# Minibinder design against bacterial acylphosphatase

A tryptophan in a loop of bacterial acylphosphatase marks the site where an 87-residue minibinder is modelled to sit.

Target sequence: MIAARLLRISGIVQGVWYRASMAEAANRLGVRGWARNRADGTVEALAIGSAAQLDALIEWAQRGPPKARVTDVQVRSVEPPDPLPTDFSVAPDA

Starting binder: QLFKPGVFVDVDRIGNIVIISVASEDEKDAKEALEKIKEKIEKEKNKEKVIKELEKISLKQMKKYAKEIAKLPKNPNEVQITLTLPQ

Computed backbone of the complex, before any changes:
């Protein structure tokens, strides 16, 4: 069963390679989607996969890369996009 | 060309603040690339042009070299500059 979740990550999450690190973690876990910076300093991500894969990525997102200081991860269930992306990538800023 | 192989750039924007990060396994290469970026920004009247060019390079690098870039947060050879752009 494929699900999709929209994440909004707050804290010290820009300037610390968060998006690149998230893409590596997502691809390792088999999660598809994208991550991008927003002008308010947050990172936004669309994550697509099984519930177990998404739970693992969301757990990673709470920590992030070593220099990140994550203060909040908002999660919202959304409809999977059609067509599905083939991998997880860093997208242009919002 | 601004970057040797193995030298990666990222650009983060928070309002009018821009953070440019450069990383490599070779400290000399990261510092050298950052100095070239500083020079290019200092000479450019429209700094936004250079910043957008760097953003395009960063996205291409992330697509092609995802695994190499993911190692960067643990790499001691990262250097940064921070700019405040006019509103």
């Amino acid at each position: 069963m494929i699900a999709a979740r929209l994440l909004r990550i707050s804290g010290i999450v820009q300037g610390v390679w968060y998006r690149a690190s998230m893409a590596e973690a997502a691809n390792r876990l088999g999660v598809r989607g994208w991550a991008r910076n927003r002008a308010d300093g947050t990172v936004e991500a669309l994550a697509i996969g099984s519930a177990a894969q998404l739970d693992a990525l969301i757990e990673w997102a709470q920590r992030g890369p070593p220099k990140a200081r994550v203060t909040d991860v908002q999660v919202r269930s959304v409809e999977p996009p059609d067509p599905l992306p083939t991998d997880f990538s860093v997208a242009p800023d919002a | 060309q601004l970057f040797k192989p193995g030298v990666f750039v990222d650009v983060d924007r928070i309002g009018n603040i821009v953070i440019i990060s450069v990383a490599s396994e070779d400290e000399k290469d990261a510092k050298e690339a950052l100095e070239k970026i500083k020079e290019k920004i200092e000479k450019e009247k429209n700094k936004e042009k250079v910043i957008k060019e760097l953003e395009k390079i960063s996205l291409k690098q992330m697509k092609k070299y995802a695994k190499e870039i993911a190692k960067l947060p643990k790499n001691p050879n990262e250097v940064q500059i921070t700019l405040t752009l006019p509103q």

All structures here come from prediction, and each outcome is a comparison of computed interfaces, with nothing measured.

At the start, binder F8, D10, S21, A23, I69, L72 and E78 surround that tryptophan, target W17. On the binder's first strand, D10 and D12 form salt bridges with target R19. On its second helix, L59 and M62 rest against target V90. Each variant mutates the template, meaning the best binder so far, which is initially the starting design.

1. D10->Y/D12->N/L59->M is predicted to be detrimental to binding, relative to the template. Both binder aspartates lose the charge that pairs them with target R19, while a more flexible methionine replaces the leucine lying on target V90 and P92. The variant has no reliable placement on the target, so its new contacts are unknown. Losing both salt bridges is a plausible cause, though no mutation is tested alone.

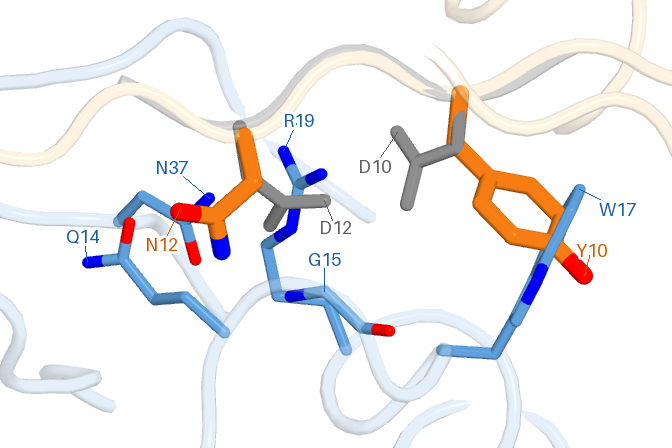
D12->N/D10->Y on the template's pose near target Q14, G15, W17, R19 and N37, with old side chains gray, new ones orange and target residues blue. These views use one predicted model apiece and draw its polar contacts as dashes; the description keeps to bonds found in a majority of the models.

2. The expected consequence of I14->F/A23->R is weakened binding. In the template, binder I14 touches target Q14 and G41, and the small binder A23 on the second strand meets target W17. Both replacements add bulk, and arginine also brings a positive charge. Crowding may be why no dependable complex emerges.

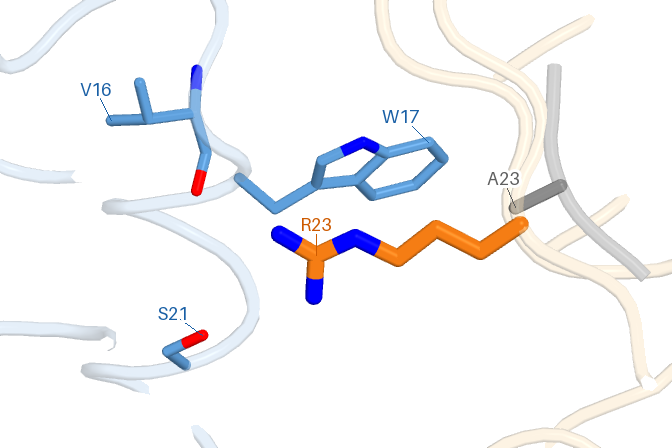
A23->R on the template's pose, with target V16, W17 and S21.

3. If D10->Y/M62->Y is tested, it should come out behind the template. One tyrosine removes a salt bridge to target R19, and the other puts a rigid ring where a pliable methionine fits against target A20 and V90. The variant's position is uncertain, so keeping binder D12 is apparently not enough to offset the pair.

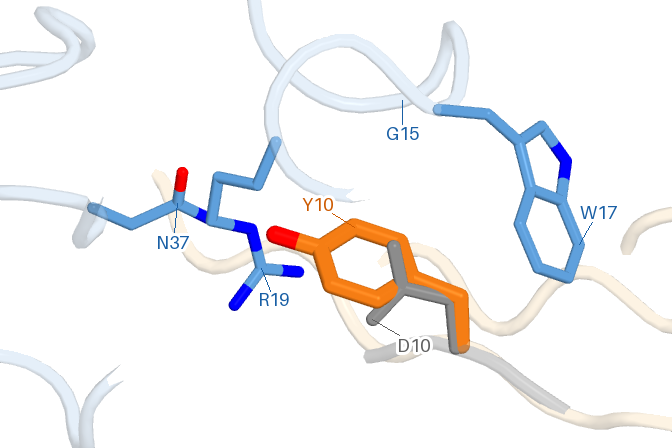
D10->Y on the template's pose, beside target G15, W17, R19 and N37.

4. In the D10->F/L59->T/L72->Y variant, the modelled bond with the target is weaker than in the template. Phenylalanine cannot form a salt bridge with target R19, threonine offers target V90 and P92 less nonpolar surface, and tyrosine enlarges a helix residue bordering target W17. Any of these could contribute, and there is no trustworthy structure to separate them.

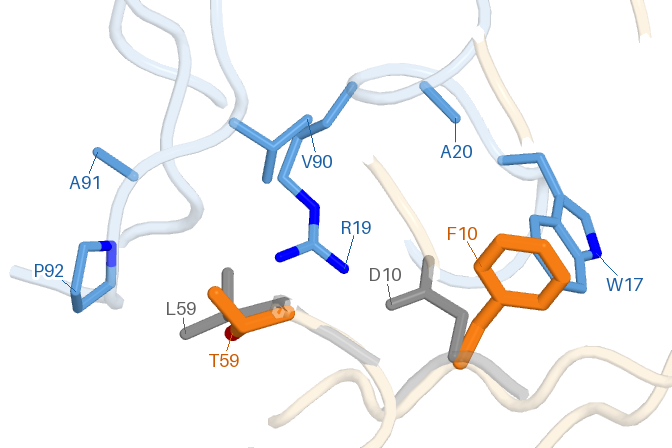
D10->F/L59->T on the template's pose, with target W17, R19, V90 and P92.

5. The predicted verdict on V22->S/K74->I is worsened binding. Binder V22 has no stable contact with the target and binder K74 only grazes target P66, so the contacts do not explain the result. One possibility is that serine, which favors strands less than valine does, unsettles the binder's own sheet.

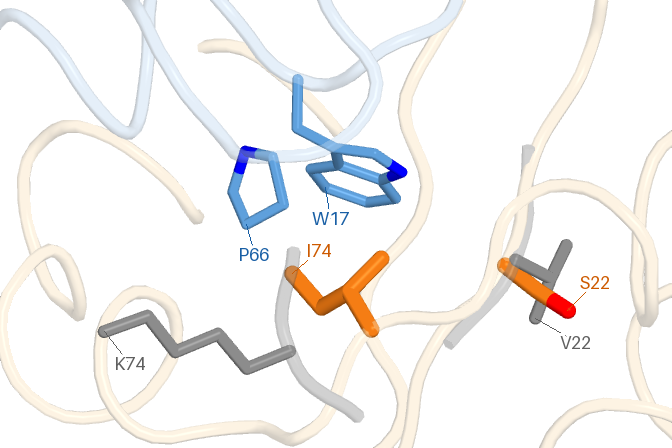
K74->I/V22->S on the template's pose, with target W17 and P66.

6. For L59->E/K74->M, the model expects binding to fall. The lysine contributes little contact, whereas the leucine covers target V90 and P92. No clear docking is found, but the cost of putting a carboxylate against those nonpolar side chains is a reasonable explanation.

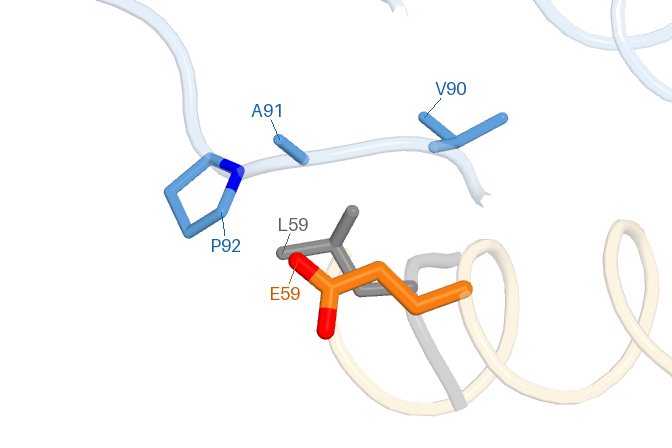
L59->E beside target V90, A91 and P92.

7. V11->H/D12->Y/A70->N/P73->M is predicted to harm binding relative to the template. Binder D12 pairs with target R19 and hydrogen-bonds to target N37 and the target G15 backbone, a compact network that tyrosine is unlikely to reproduce. Binder V11 bonds to target R19 through its own backbone, while binder A70 and P73 touch target E24 and P65, respectively. With strand and helix both altered and the placement unresolved, the cause stays open.

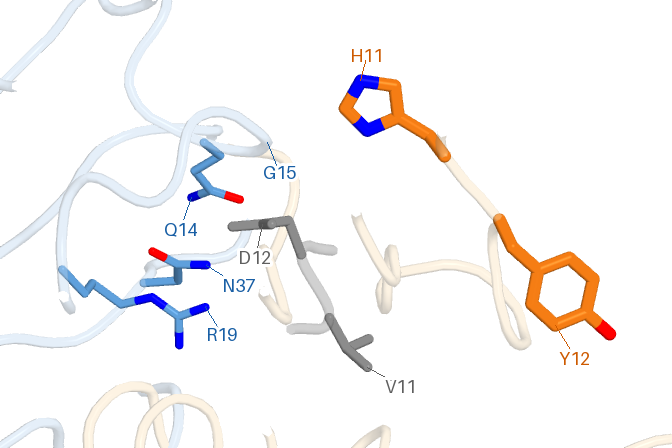
D12->Y/V11->H on the template's pose, near target Q14, G15, R19 and N37.

8. The computed consequence of I17->E/S21->N/A23->L/K74->F is greatly strengthened binding. Where the lysine only brushes target P66, binder F74 lies against target W17, P66 and K67. Binder L23 keeps the contact with target W17 using a larger nonpolar side chain, binder N21 lightly touches target G15 and W17, and binder position 17 still makes no lasting contact. Elsewhere, binder M62 gains target W17 and R19, and binder L59 gains target A91. Binder V11 and D12 lose their bonds to target R19, and binder I14 leaves target Q14. Fuller nonpolar cover around the tryptophan probably outweighs these losses, although the credit belongs to the set. This variant becomes the template.

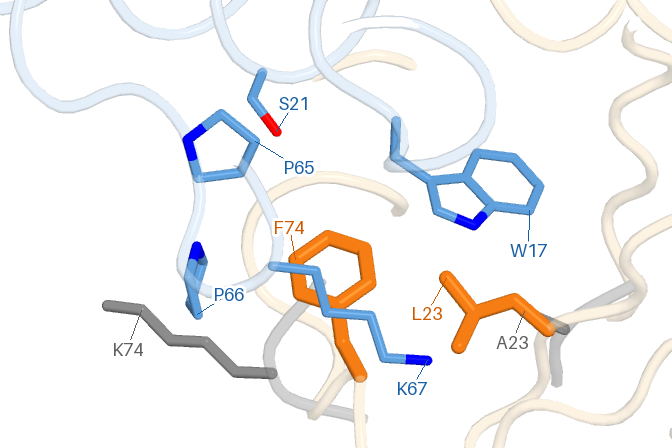
K74->F/A23->L with target W17, S21, P65, P66 and K67.

9. If F8->V/D10->Y/K63->Y/A70->T is tested, it should finish far behind the new template. Valine withdraws an aromatic neighbor from target W17, and binder position 10 again loses its charge opposite target R19. On the helix, bulkier residues replace those touching target V90 and E24. The variant cannot be placed with confidence, perhaps because several parts of the interface are disturbed together.

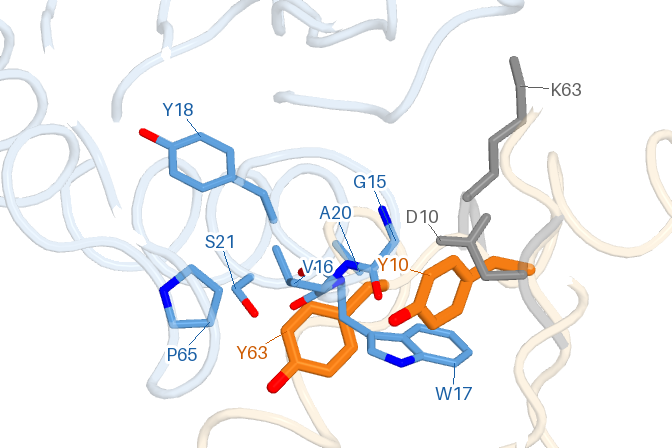
D10->Y/K63->Y on the template's pose, with target G15, W17, Y18, A20 and P65.

10. In the R13->M/L23->E variant, the bond with the target is predicted to be stronger than in the template. Binder E23 still lies against target W17 and adds a salt bridge to target K67, as suits a side chain with a nonpolar stem and a charged tip. Binder M13 skims target Q14, as the arginine does, and also target A39. Binder V9 gains a backbone hydrogen bond to target W17, and binder D10 gains a hydrogen bond to the target G15 backbone. Meanwhile, binder E78 releases target W17 and binder L59 loses target A91. The new polar links may account for the gain, and both mutations are carried forward.

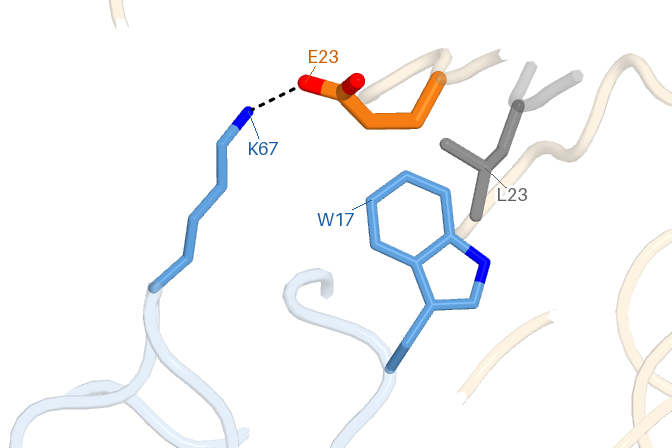
L23->E beside target W17 and K67.

11. For F8->W/I14->M/N21->H/E78->D, the computed verdict is much worse binding. In the current template, binder N21 hydrogen-bonds to the target G15 backbone and, like binder F8, touches target W17. Binder I14 and E78 make little or no contact. Suspicion therefore falls on the larger side chains at positions 8 and 21, which could crowd the tryptophan, though no firm structure confirms this.

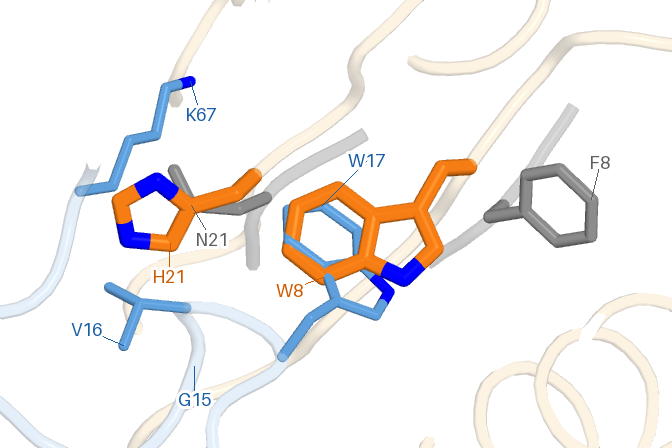
N21->H/F8->W on the template's pose, near target G15, V16, W17 and K67.

12. With D10->Y/V11->F/E23->D/I69->T, binding is expected to fall sharply. Binder D10 by now hydrogen-bonds to the backbone of target G15, V16 and W17 while pairing with target R19. A small carboxylate suits such a loop, and tyrosine probably cannot stand in for it. Binder V11 has only glancing contacts, but the shorter acid at position 23 may miss target K67, and threonine may thin the packing against target W17 and A20. The new contacts remain unresolved.

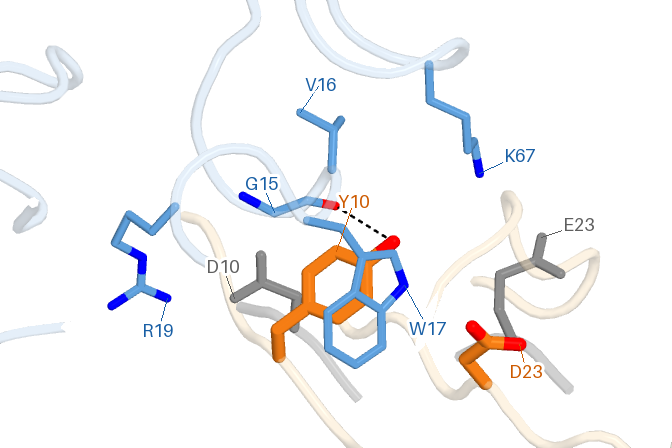
D10->Y/E23->D with target G15, V16, W17, R19 and K67.

13. V9->L/L59->M/K63->W is modelled as strongly detrimental to binding, relative to the template. Binder V9 bonds to target W17 through its backbone, which leucine could in principle preserve. Binder L59 and K63 both meet target V90, where a bulky tryptophan may fit poorly. The variant finds no convincing position, suggesting that extra hydrophobic bulk is not sufficient here.

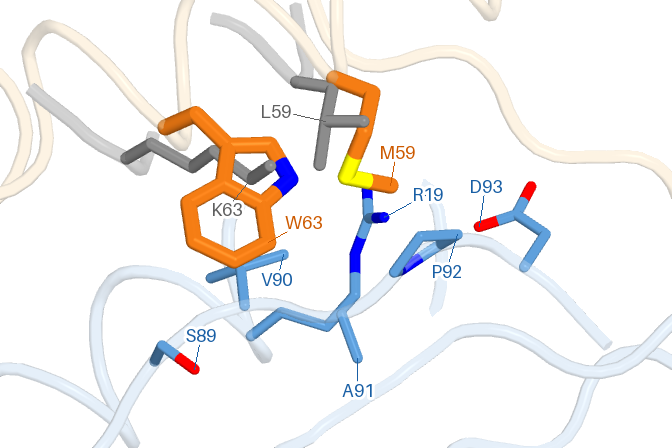
L59->M/K63->W with target R19 and the target stretch from S89 to D93.

14. The predicted consequence of V9->R/I14->S/E23->Q/F74->I is greatly weakened binding. Glutamine cannot keep the salt bridge to target K67, and isoleucine lacks the flat ring that binder F74 presents to target W17, P66 and K67. Arginine adds a charge to the first strand, while binder I14 has no regular contact to lose. The missing ring and ion pair are plausible causes, but the bound arrangement is undetermined.

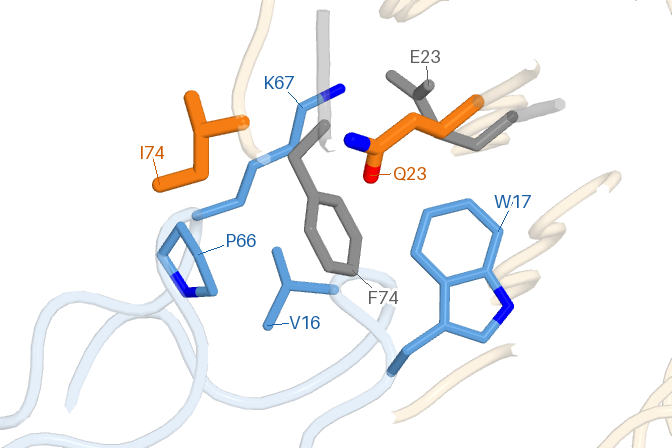
F74->I/E23->Q on the template's pose, beside target V16, W17, P66 and K67.

15. If E23->L/E25->L/P73->V is tested, it should come out ahead of the template. Binder P73 has no consistent contact at this stage, whereas V73 reaches target W17 and P66. Leucine returns to binder position 23, keeping the tryptophan contact but giving up the salt bridge, which is evidently dispensable in this combination. Binder position 25 has no stable contact before or after. Binder F74 shifts to cover target P65 and P66, and binder Q80 gains target W17 and K67, while binder F8 and V9 lose their links to target W17. Better packing between the tryptophan and the prolines may explain the gain. All three mutations enter the template.

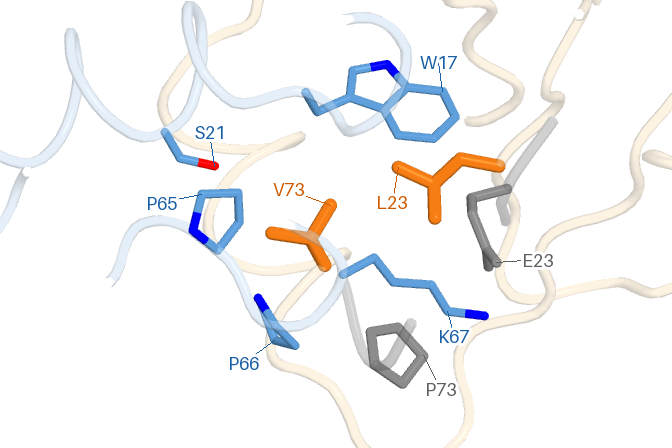
E23->L/P73->V with target W17, S21, P65, P66 and K67.

16. In the D10->H/L23->V/M62->D/F74->M variant, the computed bond with the target is far weaker than in the template. Histidine replaces the carboxylate that holds the target loop, and aspartate brings charge to a position resting on target R19, A20 and V90. Valine has less reach toward target W17, and methionine takes the ring away from target P65 and P66. Polar and nonpolar contacts probably both suffer, though no reliable complex shows how.

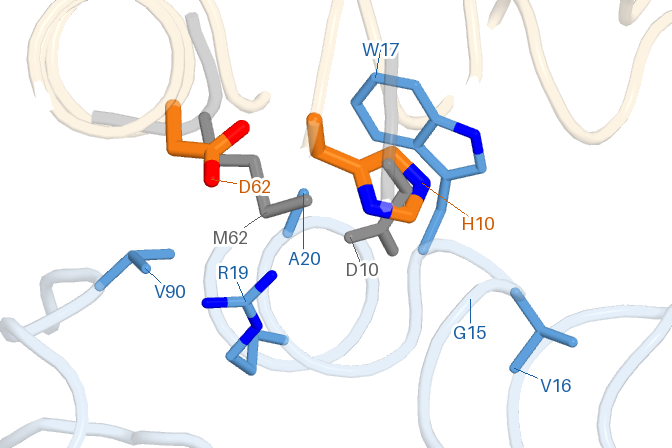
D10->H/M62->D with target G15, V16, W17, R19, A20 and V90.

17. The modelled verdict on L23->M/A66->P/V73->G/F74->K is severely worsened binding. Glycine and lysine replace the nonpolar pair covering target W17, P65 and P66, and methionine alters another neighbor of the tryptophan. Proline may also kink the binder's helix where A66 meets target A20. The variant has no settled placement, so lost packing cannot be distinguished from a disturbed helix.

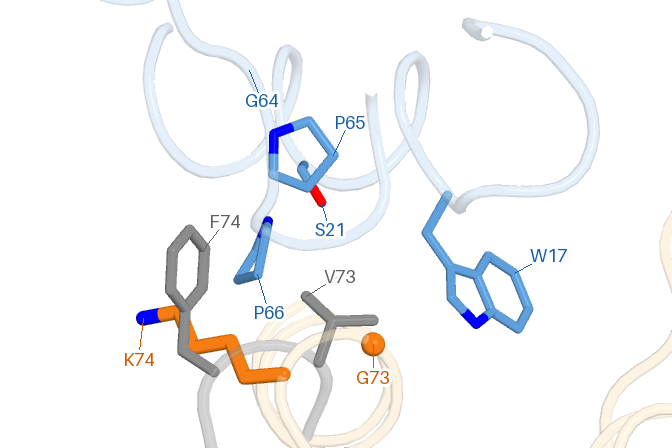
V73->G/F74->K near target W17, S21, G64, P65 and P66.

18. For D10->T/A66->I/I69->A, the model expects a steep fall in binding. Threonine is small and can hydrogen-bond, but it offers target R19 no charge. On the helix, isoleucine may be too large against target A20, while alanine removes most of a side chain spanning target W17 and A20. These readings rest on the template's contacts, since the variant's are uncertain.

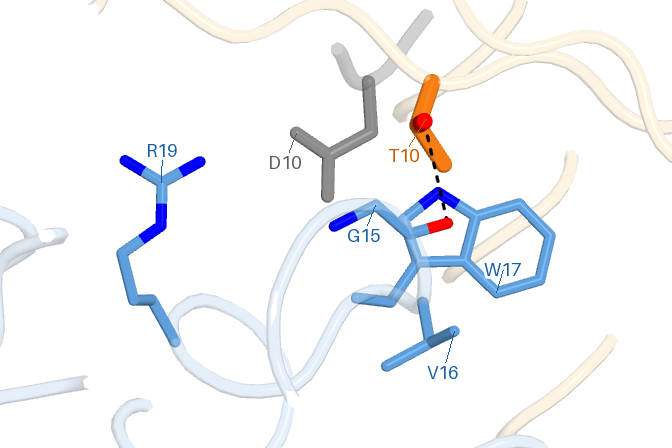
D10->T beside target G15, V16, W17 and R19.

The best design is variant 15, which is predicted to bind far better than the start. Its net mutations are R13->M/I17->E/S21->N/A23->L/E25->L/P73->V/K74->F.

Final binder: QLFKPGVFVDVDMIGNEVIINVLSLDEKDAKEALEKIKEKIEKEKNKEKVIKELEKISLKQMKKYAKEIAKLVFNPNEVQITLTLPQ

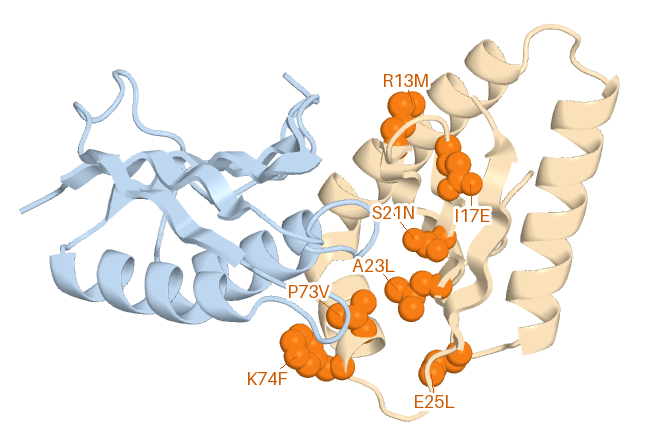
The whole final complex, with the target pale blue, the binder pale orange and side chains that differ from the start as orange spheres.

The predictions favor a binder that encloses target W17 and extends nonpolar cover to target P65 and P66. Binder L23, I69, V73 and F74 supply this surface, helped by binder Q80. Position 23 appears in improved designs as either leucine or glutamate, both touching the tryptophan. For the backbone of the target loop, short polar side chains are favored: binder N21 bonds to target G15, and binder D10 bonds to target G15, V16 and W17 while pairing with target R19. Along the helix, the favored arrangement has binder L59, M62 and K63 against target V90, with small alanines at binder positions 66 and 70 facing target A20 and E24.

The predictions disfavor replacing binder D10, whether with an aromatic residue or with threonine. They also go against variants that put acids at binder positions 59 or 62, put large rings at 62 or 63, shorten I69, remove the F74 ring, or bring proline or glycine into the second helix. Every variant carries several mutations, so these preferences are inferred from combinations.